# Designing a minibinder against an ERCC4 domain-containing protein

The target is an ERCC4 domain-containing protein, and the sequence shown may be only one domain of it.

Target sequence: MGKQIIIYADNRENNKVTDILKHRCDLRQKQLTVADYLLSKKVAVERKTCEDFLSSMVDGRLFKQLGELKENFRMPVLIIEGNGLLDTDRKIHPNAIRGAIASVATDYCLPIIWTKTPLETAEMLISIATREQITKNKSIALRGKKKAKSMNHRQEFLVAGLPQISTQTARKLLKHFSSPEKIFAATKEELMEVEGVGPKNAKRIRLVLAKKYEKSVLED

Starting binder, a minibinder of 68 residues: SEQLREIYRFAERLPTRALAYVVSGDDPEEFGRLAEDLERFMRRVKAGRASEEELVREFFEILRRFLS

A model of the two together, with the target as the first chain:
Amino acid sequence: MGKQIIIYADNRENNKVTDILKHRCDLRQKQLTVADYLLSKKVAVERKTCEDFLSSMVDGRLFKQLGELKENFRMPVLIIEGNGLLDTDRKIHPNAIRGAIASVATDYCLPIIWTKTPLETAEMLISIATREQITKNKSIALRGKKKAKSMNHRQEFLVAGLPQISTQTARKLLKHFSSPEKIFAATKEELMEVEGVGPKNAKRIRLVLAKKYEKSVLED
Amino acid sequence: SEQLREIYRFAERLPTRALAYVVSGDDPEEFGRLAEDLERFMRRVKAGRASEEELVREFFEILRRFLS
């Protein structure tokens, strides 16, 4: 009964949506640095009521939050919950609101899902999580292939966390250097041999890894 | 110091992303452990009681275990 799927919700999401989710899935609450809900390794959700959307437009938080989502997840989704977004009593021209929605769609390439109530939001979160965790994961890899894929994913995960390194650049780095340990030991000049690594991100990478921390930790 | 600050910035971006892997069932024990270890590491950095050398060593031990 719904406990097959796991949803992480940010601790600040203590509301009607999380109250419903507690009874329909394995809901885990955690302090998240980005997103309101985690549904898969690629899908994270930001939930905004109509008022939250307008407030974040006005105070400039909206596009900063969307940028952070795009930096962290391949398929971030914005849920706008409620009615009357364009019929607000705020002093905001409807075309400014339409412009913000258009920017979400075309500048950020970020899907918008519209819900009317917290119940509908919870149902949408469950539907997406089920699709991501159950429906798309029907195939079971052979044990050997699953183990090799797991190590590749862990390596890519760490390298993609380096300053201003995309997943695509992380794969290029791993292909060029063969391991995270060799990437971590590379000079700024060696890092810059890889497409997608310029002087700025090479410098920040070397700052993280500056003055080889006792080689035995990384080279064993 | 400059290295420890950059390590902290790197570390603080990882736990939320790691929990997304737990949710997907992709190596959930390893990604869950990474998130927990990094959160503990960040708390130790903020507490200010450990030396920088000790904290840097701890960070790379966390990464080494995750890659093992």
């Amino acid at each position: 009964m719904g406990k097959q799927i796991i949803i992480y919700a940010d601790n600040r999401e203590n509301n009607k949506v999380t109250d419903i989710l507690k009874h329909r899935c394995d809901l885990r609450q955690k302090q998240l640095t980005v997103a309101d809900y985690l549904l898969s390794k690629k899908v994270a959700v930001e939930r905004k009521t109509c008022e939250d959307f307008l407030s974040s437009m006005v105070d400039g938080r909206l596009f900063k939050q969307l940028g952070e989502l795009k930096e962290n997840f391949r398929m971030p989704v914005l849920i706008i919950e409620g009615n009357g977004l364009l019929d607000t009593d705020r002093k905001i021209h409807p075309n400014a609101i339409r412009g913000a929605i258009a920017s979400v769609a075309t500048d950020y390439c970020l899907p918008i899902i519209w819900t009317k109530t917290p119940l509908e939001t919870a149902e949408m979160l469950i539907s997406i999580a089920t699709r991501e965790q159950i429906t798309k994961n029907k195939s079971i890899a052979l044990r050997g292939k699953k183990k090799a894929k797991s190590m590749n994913h862990r390596q890519e995960f760490l390298v993609a966390g380096l300053p201003q390194i995309s997943t695509q650049t992380a794969r290029k780095l791993l292909k060029h250097f063969s391991s995270p340990e060799k990437i971590f030991a590379a000079t700024k000049e060696e890092l810059m041999e890889v497409e997608g690594v310029g002087p700025k991100n090479a410098k920040r990478i070397r700052l993280v890894l500056a003055k080889k921390y006792e080689k035995s930790v990384l080279e064993d | 110091s400059e290295q420890l600050r950059e390590i902290y910035r790197f570390a603080e971006r990882l736990p939320t992303r790691a929990l997304a892997y737990v949710v997907s069932g992709d190596d959930p024990e390893e990604f869950g452990r990474l998130a927990e270890d990094l959160e503990r590491f960040m708390r130790r950095v903020k507490a200010g009681r450990a030396s920088e050398e000790e904290l840097v060593r701890e960070f790379f031990e966390i990464l080494r275990r995750f890659l093992s």

Every structure and every effect on binding described here was computed with a structure prediction model, and nothing was measured.

## The binder's first loop, at Ser150 and Arg154

The first round tried D27E. Asp27 sat in the loop between the binder's first and second helices, where it hydrogen-bonded to the target's Ser150 and formed a salt bridge with the target's Arg154. The predicted effect was neutral, and the reference, meaning the best design so far, stayed as it was. Glu27 kept both interactions and added some packing against Ser150. The two side chains carry the same charge and differ only in length, which probably explains why so little changed.

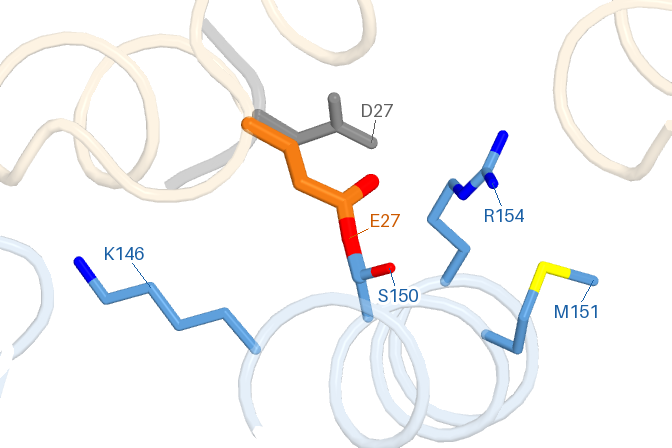
Close-up of D27E with the old side chain in gray, the new one in orange and the target's Lys146, Ser150, Met151 and Arg154 in blue. The close-ups each come from a single predicted structure, whose polar contacts are dashed; a bond that most other predictions lack is treated as absent in the text.

## Helices one and three, at Gly161 and Leu158

The next round tried F10M. Phe10, on the binder's first helix, lay against the target's Gly161, Leu162 and Val208. The modelled interaction got stronger, and Met10 was carried forward into the reference. The new side chain still covered Gly161 and Leu162 but no longer reached Val208. Two other binder residues, Gln3 and Phe60, now packed there instead, and the binder's Arg17 gained a hydrogen bond to the backbone of Ala160. A plausible reading is that the slimmer, more flexible methionine left room for these neighbors.

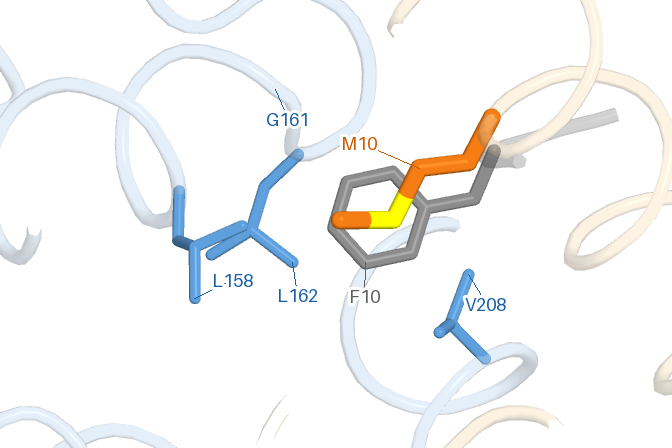
Close-up of F10M with the target's Leu158, Gly161, Leu162 and Val208.

L67H came next. Leu67, near the end of the binder's third helix, packed against the target's Arg154, Gln155, Leu158 and Pro180. The edit made a much poorer predicted binder, so the reference kept Leu67. His67 held on to Leu158 and Pro180 and picked up a hydrogen bond to the target's Glu181, but lost its contacts with Arg154 and Gln155. The likely reason is that a polar ring is a poor substitute for a greasy side chain beside Leu158 and Pro180, and one new hydrogen bond did not make up for it.

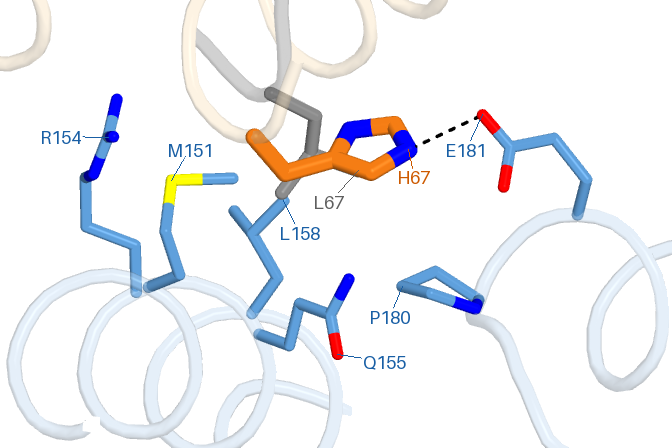
Close-up of L67H with the target's Met151, Arg154, Gln155, Leu158, Pro180 and Glu181.

## Helix one on the target's strands, helix three at Arg154

The following round tried V23I. Val23, toward the end of the binder's first helix, packed against the target's Ile6, Tyr8, Leu39 and Ser40. The modelled interaction got weaker, and the edit was dropped. Ile23 actually reached more of the target, adding Leu38 and Gln133 while losing Ser40. Nearby, though, the binder's Ala20 and Ser24 both lost their hydrogen bonds to the backbone of the target's Lys41. The extra bulk may have disturbed a close fit, even though isoleucine is just as greasy as valine.

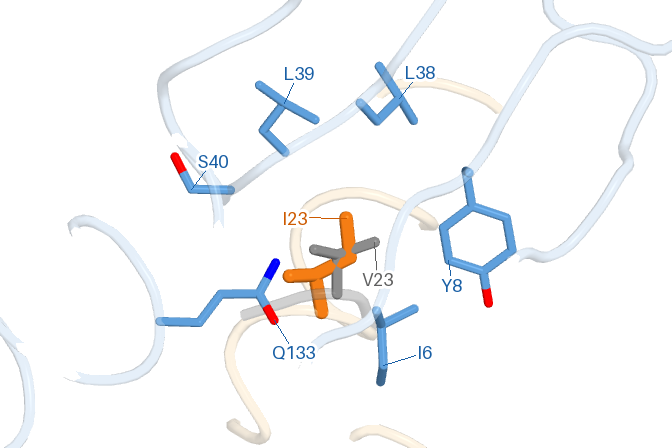
Close-up of V23I with the target's Ile6, Tyr8, Leu38, Leu39, Ser40 and Gln133.

F66Y moved to the third helix. Phe66 packed against the target's Arg154, Phe157 and Leu158, while its backbone hydrogen-bonded to Arg154. The predicted effect was strongly negative, and Phe66 stayed. Tyr66 touched only Arg154, and the backbone hydrogen bond was gone. The two rings differ by a single hydroxyl, so the probable cause is that this polar group was unwelcome next to Phe157 and Leu158.

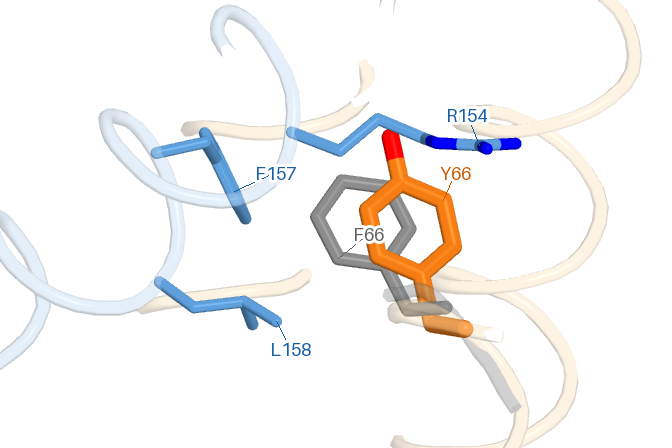
Close-up of F66Y with the target's Arg154, Phe157 and Leu158.

V23M returned to the first helix, where Val23 still rested on the target's Ile6, Tyr8, Leu39 and Ser40. This was a much poorer predicted binder, and the reference did not change. Met23 gained Leu38 but gave up Ile6. The hydrogen bonds from Ala20 and Ser24 to the target's Lys41 disappeared, as did the packing of the binder's Val22 on Tyr8. Contacts gained elsewhere did not compensate. As with isoleucine, the longer side chain seems to have been too large for its surroundings.

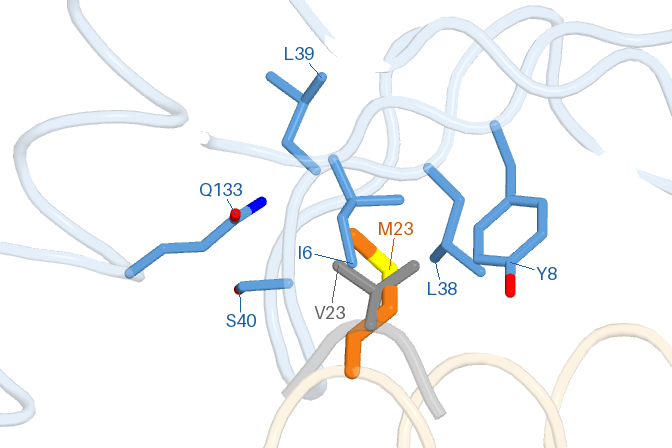
Close-up of V23M with the target's Ile6, Tyr8, Leu38, Leu39, Ser40 and Gln133.

L67Y was then tried where Leu67 covered the target's Arg154, Gln155, Leu158 and Pro180. The modelled interaction became far weaker, and leucine was kept. Tyr67 packed only on Leu158 and Pro180, the same pair that His67 had held. Tyrosine is larger than leucine and carries a polar hydroxyl, and either feature could account for the poorer fit.

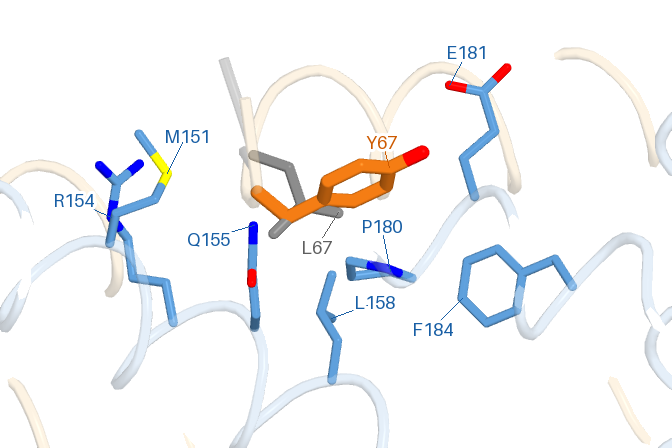
Close-up of L67Y with the target's Met151, Arg154, Gln155, Leu158, Pro180, Glu181 and Phe184.

## The first loop and helix two

This round made two edits together, D27E and E36R. In the reference, Asp27 hydrogen-bonded to and packed on the target's Ser150 and formed a salt bridge with Arg154. Glu36, on the binder's second helix, had no steady contact with the target. The pair was a better predicted binder, and both edits entered the reference. Glu27 let go of Ser150 but kept the salt bridge and now packed along Arg154, while Arg36 still touched nothing on the target. The contacts do not say which edit mattered. D27E alone had been neutral in the first round, but that was before Met10 was in place, so the credit belongs to the pair.

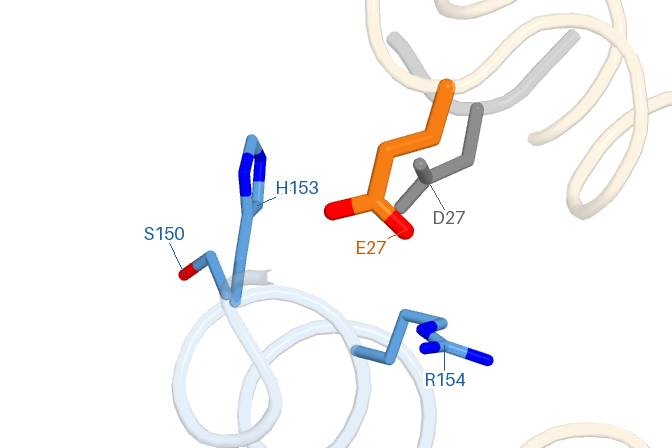
Close-up of D27E with the target's Ser150, His153 and Arg154.

R17K and F66S were tested as a pair. Arg17, on the first helix, packed on the target's Phe157 and hydrogen-bonded to Asn72 and to the backbone of Ala160. Phe66 packed on Arg154, Phe157 and Leu158, with its backbone hydrogen-bonded to Arg154. The predicted effect was strongly negative, and neither edit was kept. Lys17 retained only its packing on Phe157, and Ser66 only the backbone hydrogen bond. Losing a large aromatic side chain probably hurt, as did losing arginine's hydrogen bonds, but the round cannot divide the blame.

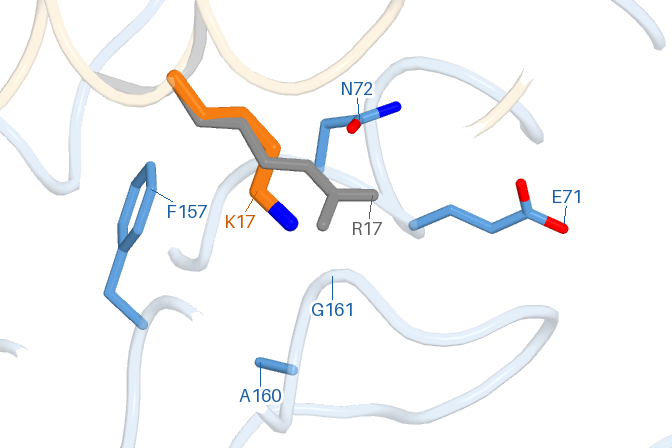
Close-up of R17K with the target's Glu71, Asn72, Phe157, Ala160 and Gly161.

M42Q changed another residue of the second helix, Met42, which had no steady contact with the target. The modelled interaction was essentially unchanged, and the reference kept methionine. Gln42 made no steady contact either, which fits the flat result: swapping a greasy side chain for a polar one had little to act on here.

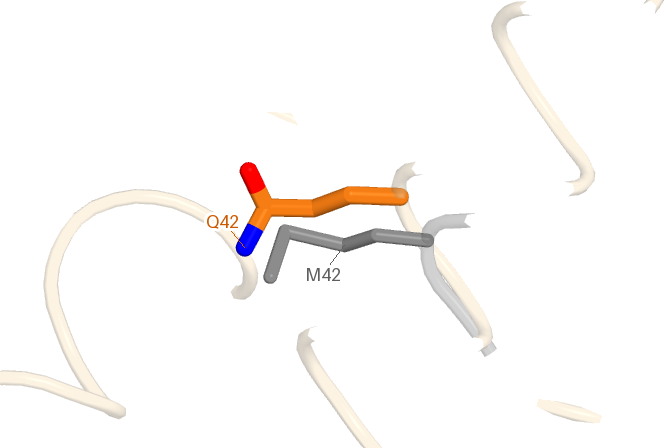
Close-up of M42Q, with no target residue close enough to be drawn.

## The outer helices at Arg204, Leu158 and Val208

E6S and L67V were made together. Glu6, near the start of the first helix, formed a salt bridge with the target's Arg204 and packed on Leu207 and Val208. Leu67 covered Arg154, Gln155, Leu158 and Pro180. The result was a far poorer predicted binder, and both edits were discarded. Ser6 made only slight contact with Leu207 and Val208 and had no charge to offer Arg204, while Val67 reached Leu158 alone. Both replacements are smaller than the originals, so lost coverage is a likely cause, but the two effects were not separated.

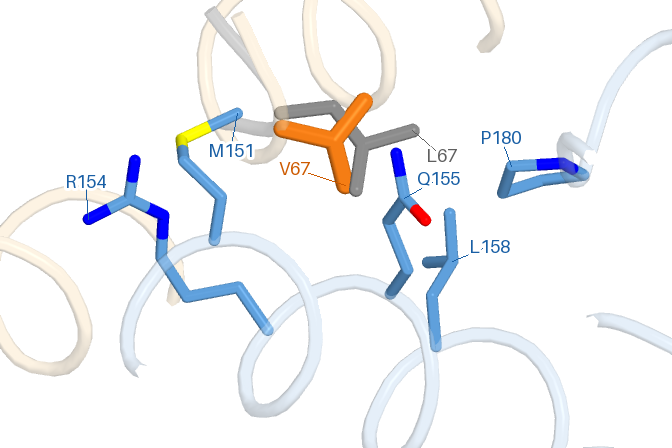
Close-up of L67V with the target's Met151, Arg154, Gln155, Leu158 and Pro180.

V23Y put an aromatic residue where Val23 packed on the target's Ile6, Tyr8, Leu39 and Ser40. The modelled interaction weakened greatly, and valine stayed. On paper Tyr23 did more than valine: it kept all four contacts, added Leu38 and Gln133, and hydrogen-bonded to the backbone of Ile6 and Leu38. Yet the binder's Ser24 and Asp26 lost their polar contacts with the target's Lys41. Size is again the likeliest problem, since every replacement tried here was bulkier than valine.

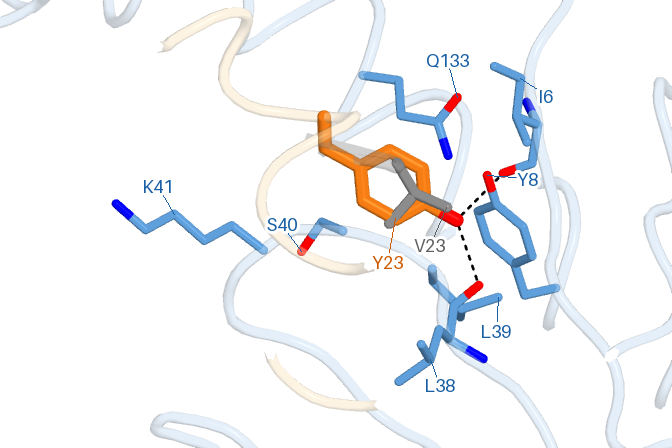
Close-up of V23Y with the target's Ile6, Tyr8, Leu38, Leu39, Ser40, Lys41 and Gln133.

M10F and E27D were paired next. Met10 packed on the target's Gly161 and Leu162, and Glu27 packed on and formed a salt bridge with Arg154. The pair was a much poorer predicted binder, and the reference held. Phe10 regained Val208, and Asp27 hydrogen-bonded to Ser150 while keeping its salt bridge. However, the binder's Arg17 lost its hydrogen bonds to Asn72 and to the backbone of Ala160. The bulkier ring may have disturbed that neighbor, though the round does not isolate either edit.

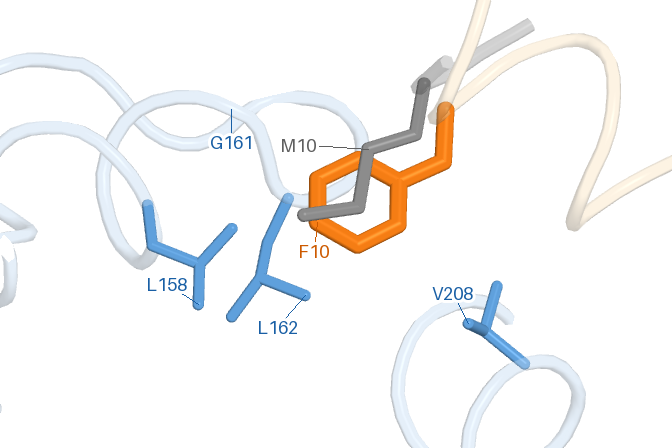
Close-up of M10F with the target's Leu158, Gly161, Leu162 and Val208.

Q3F and F31V were also tried together. Gln3, at the start of the first helix, hydrogen-bonded to the backbone of the target's Val208 and packed on Ala210. Phe31, on the second helix, packed on Arg154 and Phe157. The predicted effect was strongly negative, and both edits were dropped. The model could not place either new side chain with confidence, so the contacts give no dependable explanation. All that can be said is that phenylalanine cannot replace glutamine's side-chain hydrogen bond, and valine is smaller than the ring it replaced.

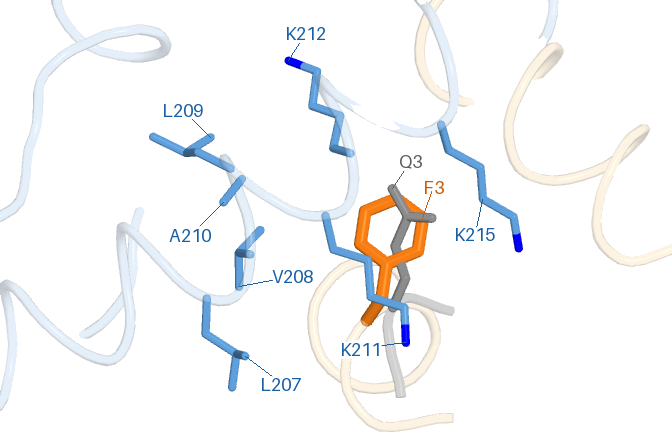
Close-up of Q3F with the target's Leu207, Val208, Leu209, Ala210, Lys211, Lys212 and Lys215.

L67A shortened Leu67, which packed on the target's Arg154, Gln155, Leu158 and Pro180. The modelled interaction got weaker, though the drop was smaller than with histidine or tyrosine, and leucine was retained. Ala67 made only faint contact with Met151 and Leu158. The side chain was probably too small to fill the space leucine had occupied.

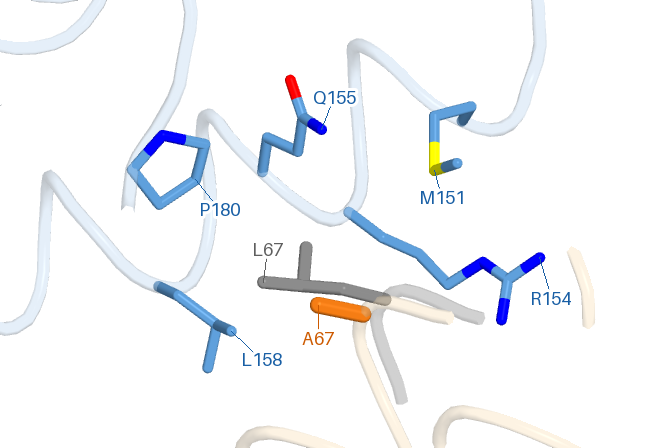
Close-up of L67A with the target's Met151, Arg154, Gln155, Leu158 and Pro180.

E6K reversed the charge of Glu6, which paired with the target's Arg204 and packed on Leu207 and Val208. This was a poorer predicted binder, and glutamate stayed. Lys6 hydrogen-bonded to the backbone of Lys203 and Arg206 and still packed on Leu207, but the salt bridge was gone. A positive charge is a poor match for a stretch of target that already holds Lys203, Arg204 and Arg206, which likely outweighed the new hydrogen bonds.

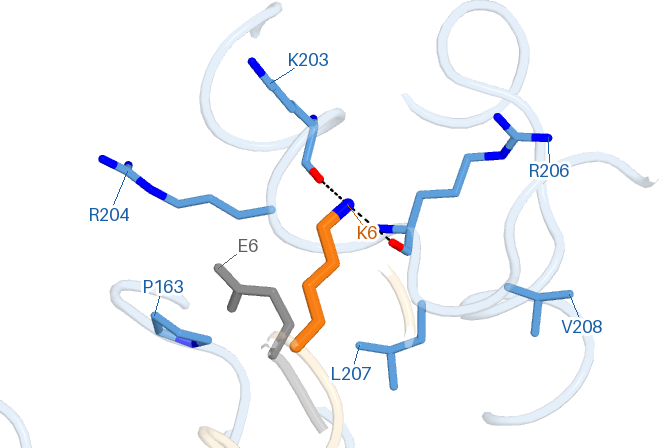
Close-up of E6K with the target's Pro163, Lys203, Arg204, Arg206, Leu207 and Val208.

E6Y and A20L were combined. Glu6 held the same salt bridge and packing, while Ala20, midway along the first helix, packed on the target's Lys41 and shared a backbone-to-backbone hydrogen bond with it. The modelled interaction became far weaker, and neither edit was kept. Tyr6 packed on Pro163, Arg204, Leu207 and Val208, and Leu20 on Leu38, Lys41 and Phe73. Despite this wider packing, the salt bridge at position 6 and the backbone hydrogen bond at position 20 were both lost. Those losses may explain the drop, but the share due to each edit is unknown.

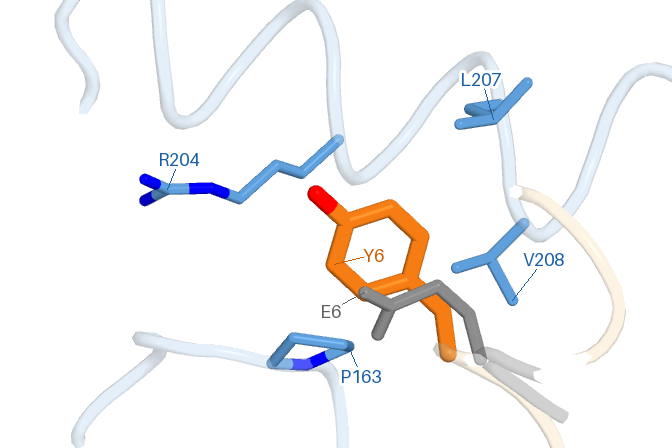
Close-up of E6Y with the target's Pro163, Arg204, Leu207 and Val208.

## The design that came out ahead

The best design overall carried F10M, D27E and E36R, and it was a far better predicted binder than the starting one.

Final binder: SEQLREIYRMAERLPTRALAYVVSGDEPEEFGRLARDLERFMRRVKAGRASEEELVREFFEILRRFLS

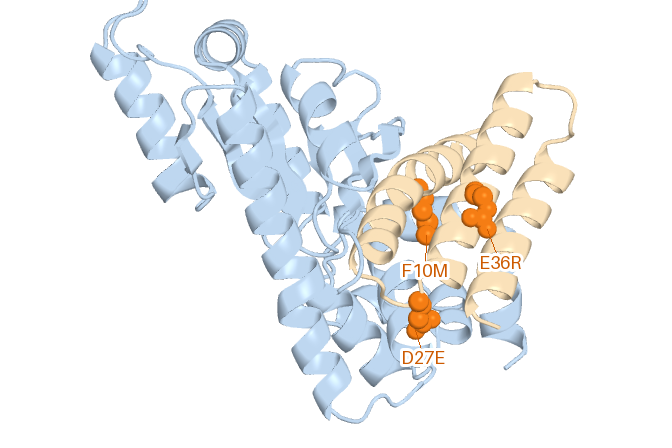
The whole final complex, with the target in pale blue, the binder in pale orange and the side chains that differ from the start as orange spheres.

## What this target wants from a binder

The predictions favor a greasy, well-fitted third helix. Position 67 wants leucine against Leu158 and Pro180: alanine appeared too small, histidine and tyrosine fared much worse, and valine failed in a pair. Position 66 wants phenylalanine against Arg154, Phe157 and Leu158. Adding only a hydroxyl was costly, and serine did badly alongside another edit.

On the first helix, position 23 favors compact valine against the strands around Ile6 and Tyr8, and larger side chains are best avoided even when they add contacts. Position 10 favors methionine over phenylalanine near Gly161. Position 6 favors a negative charge facing Arg204. Lysine was worse there, while serine and tyrosine were tried only in losing pairs. Arg17, Ala20 and Gln3 make useful-looking polar contacts, but their edits were never tested alone.

In the loop, position 27 wants an acid for Arg154. Glutamate is in the best design, though its advantage over aspartate was seen only alongside E36R. Away from the target, position 42 tolerated a polar swap with little change, so it offers some freedom. The broader lesson is to count what neighboring residues lose, not just what a new side chain gains.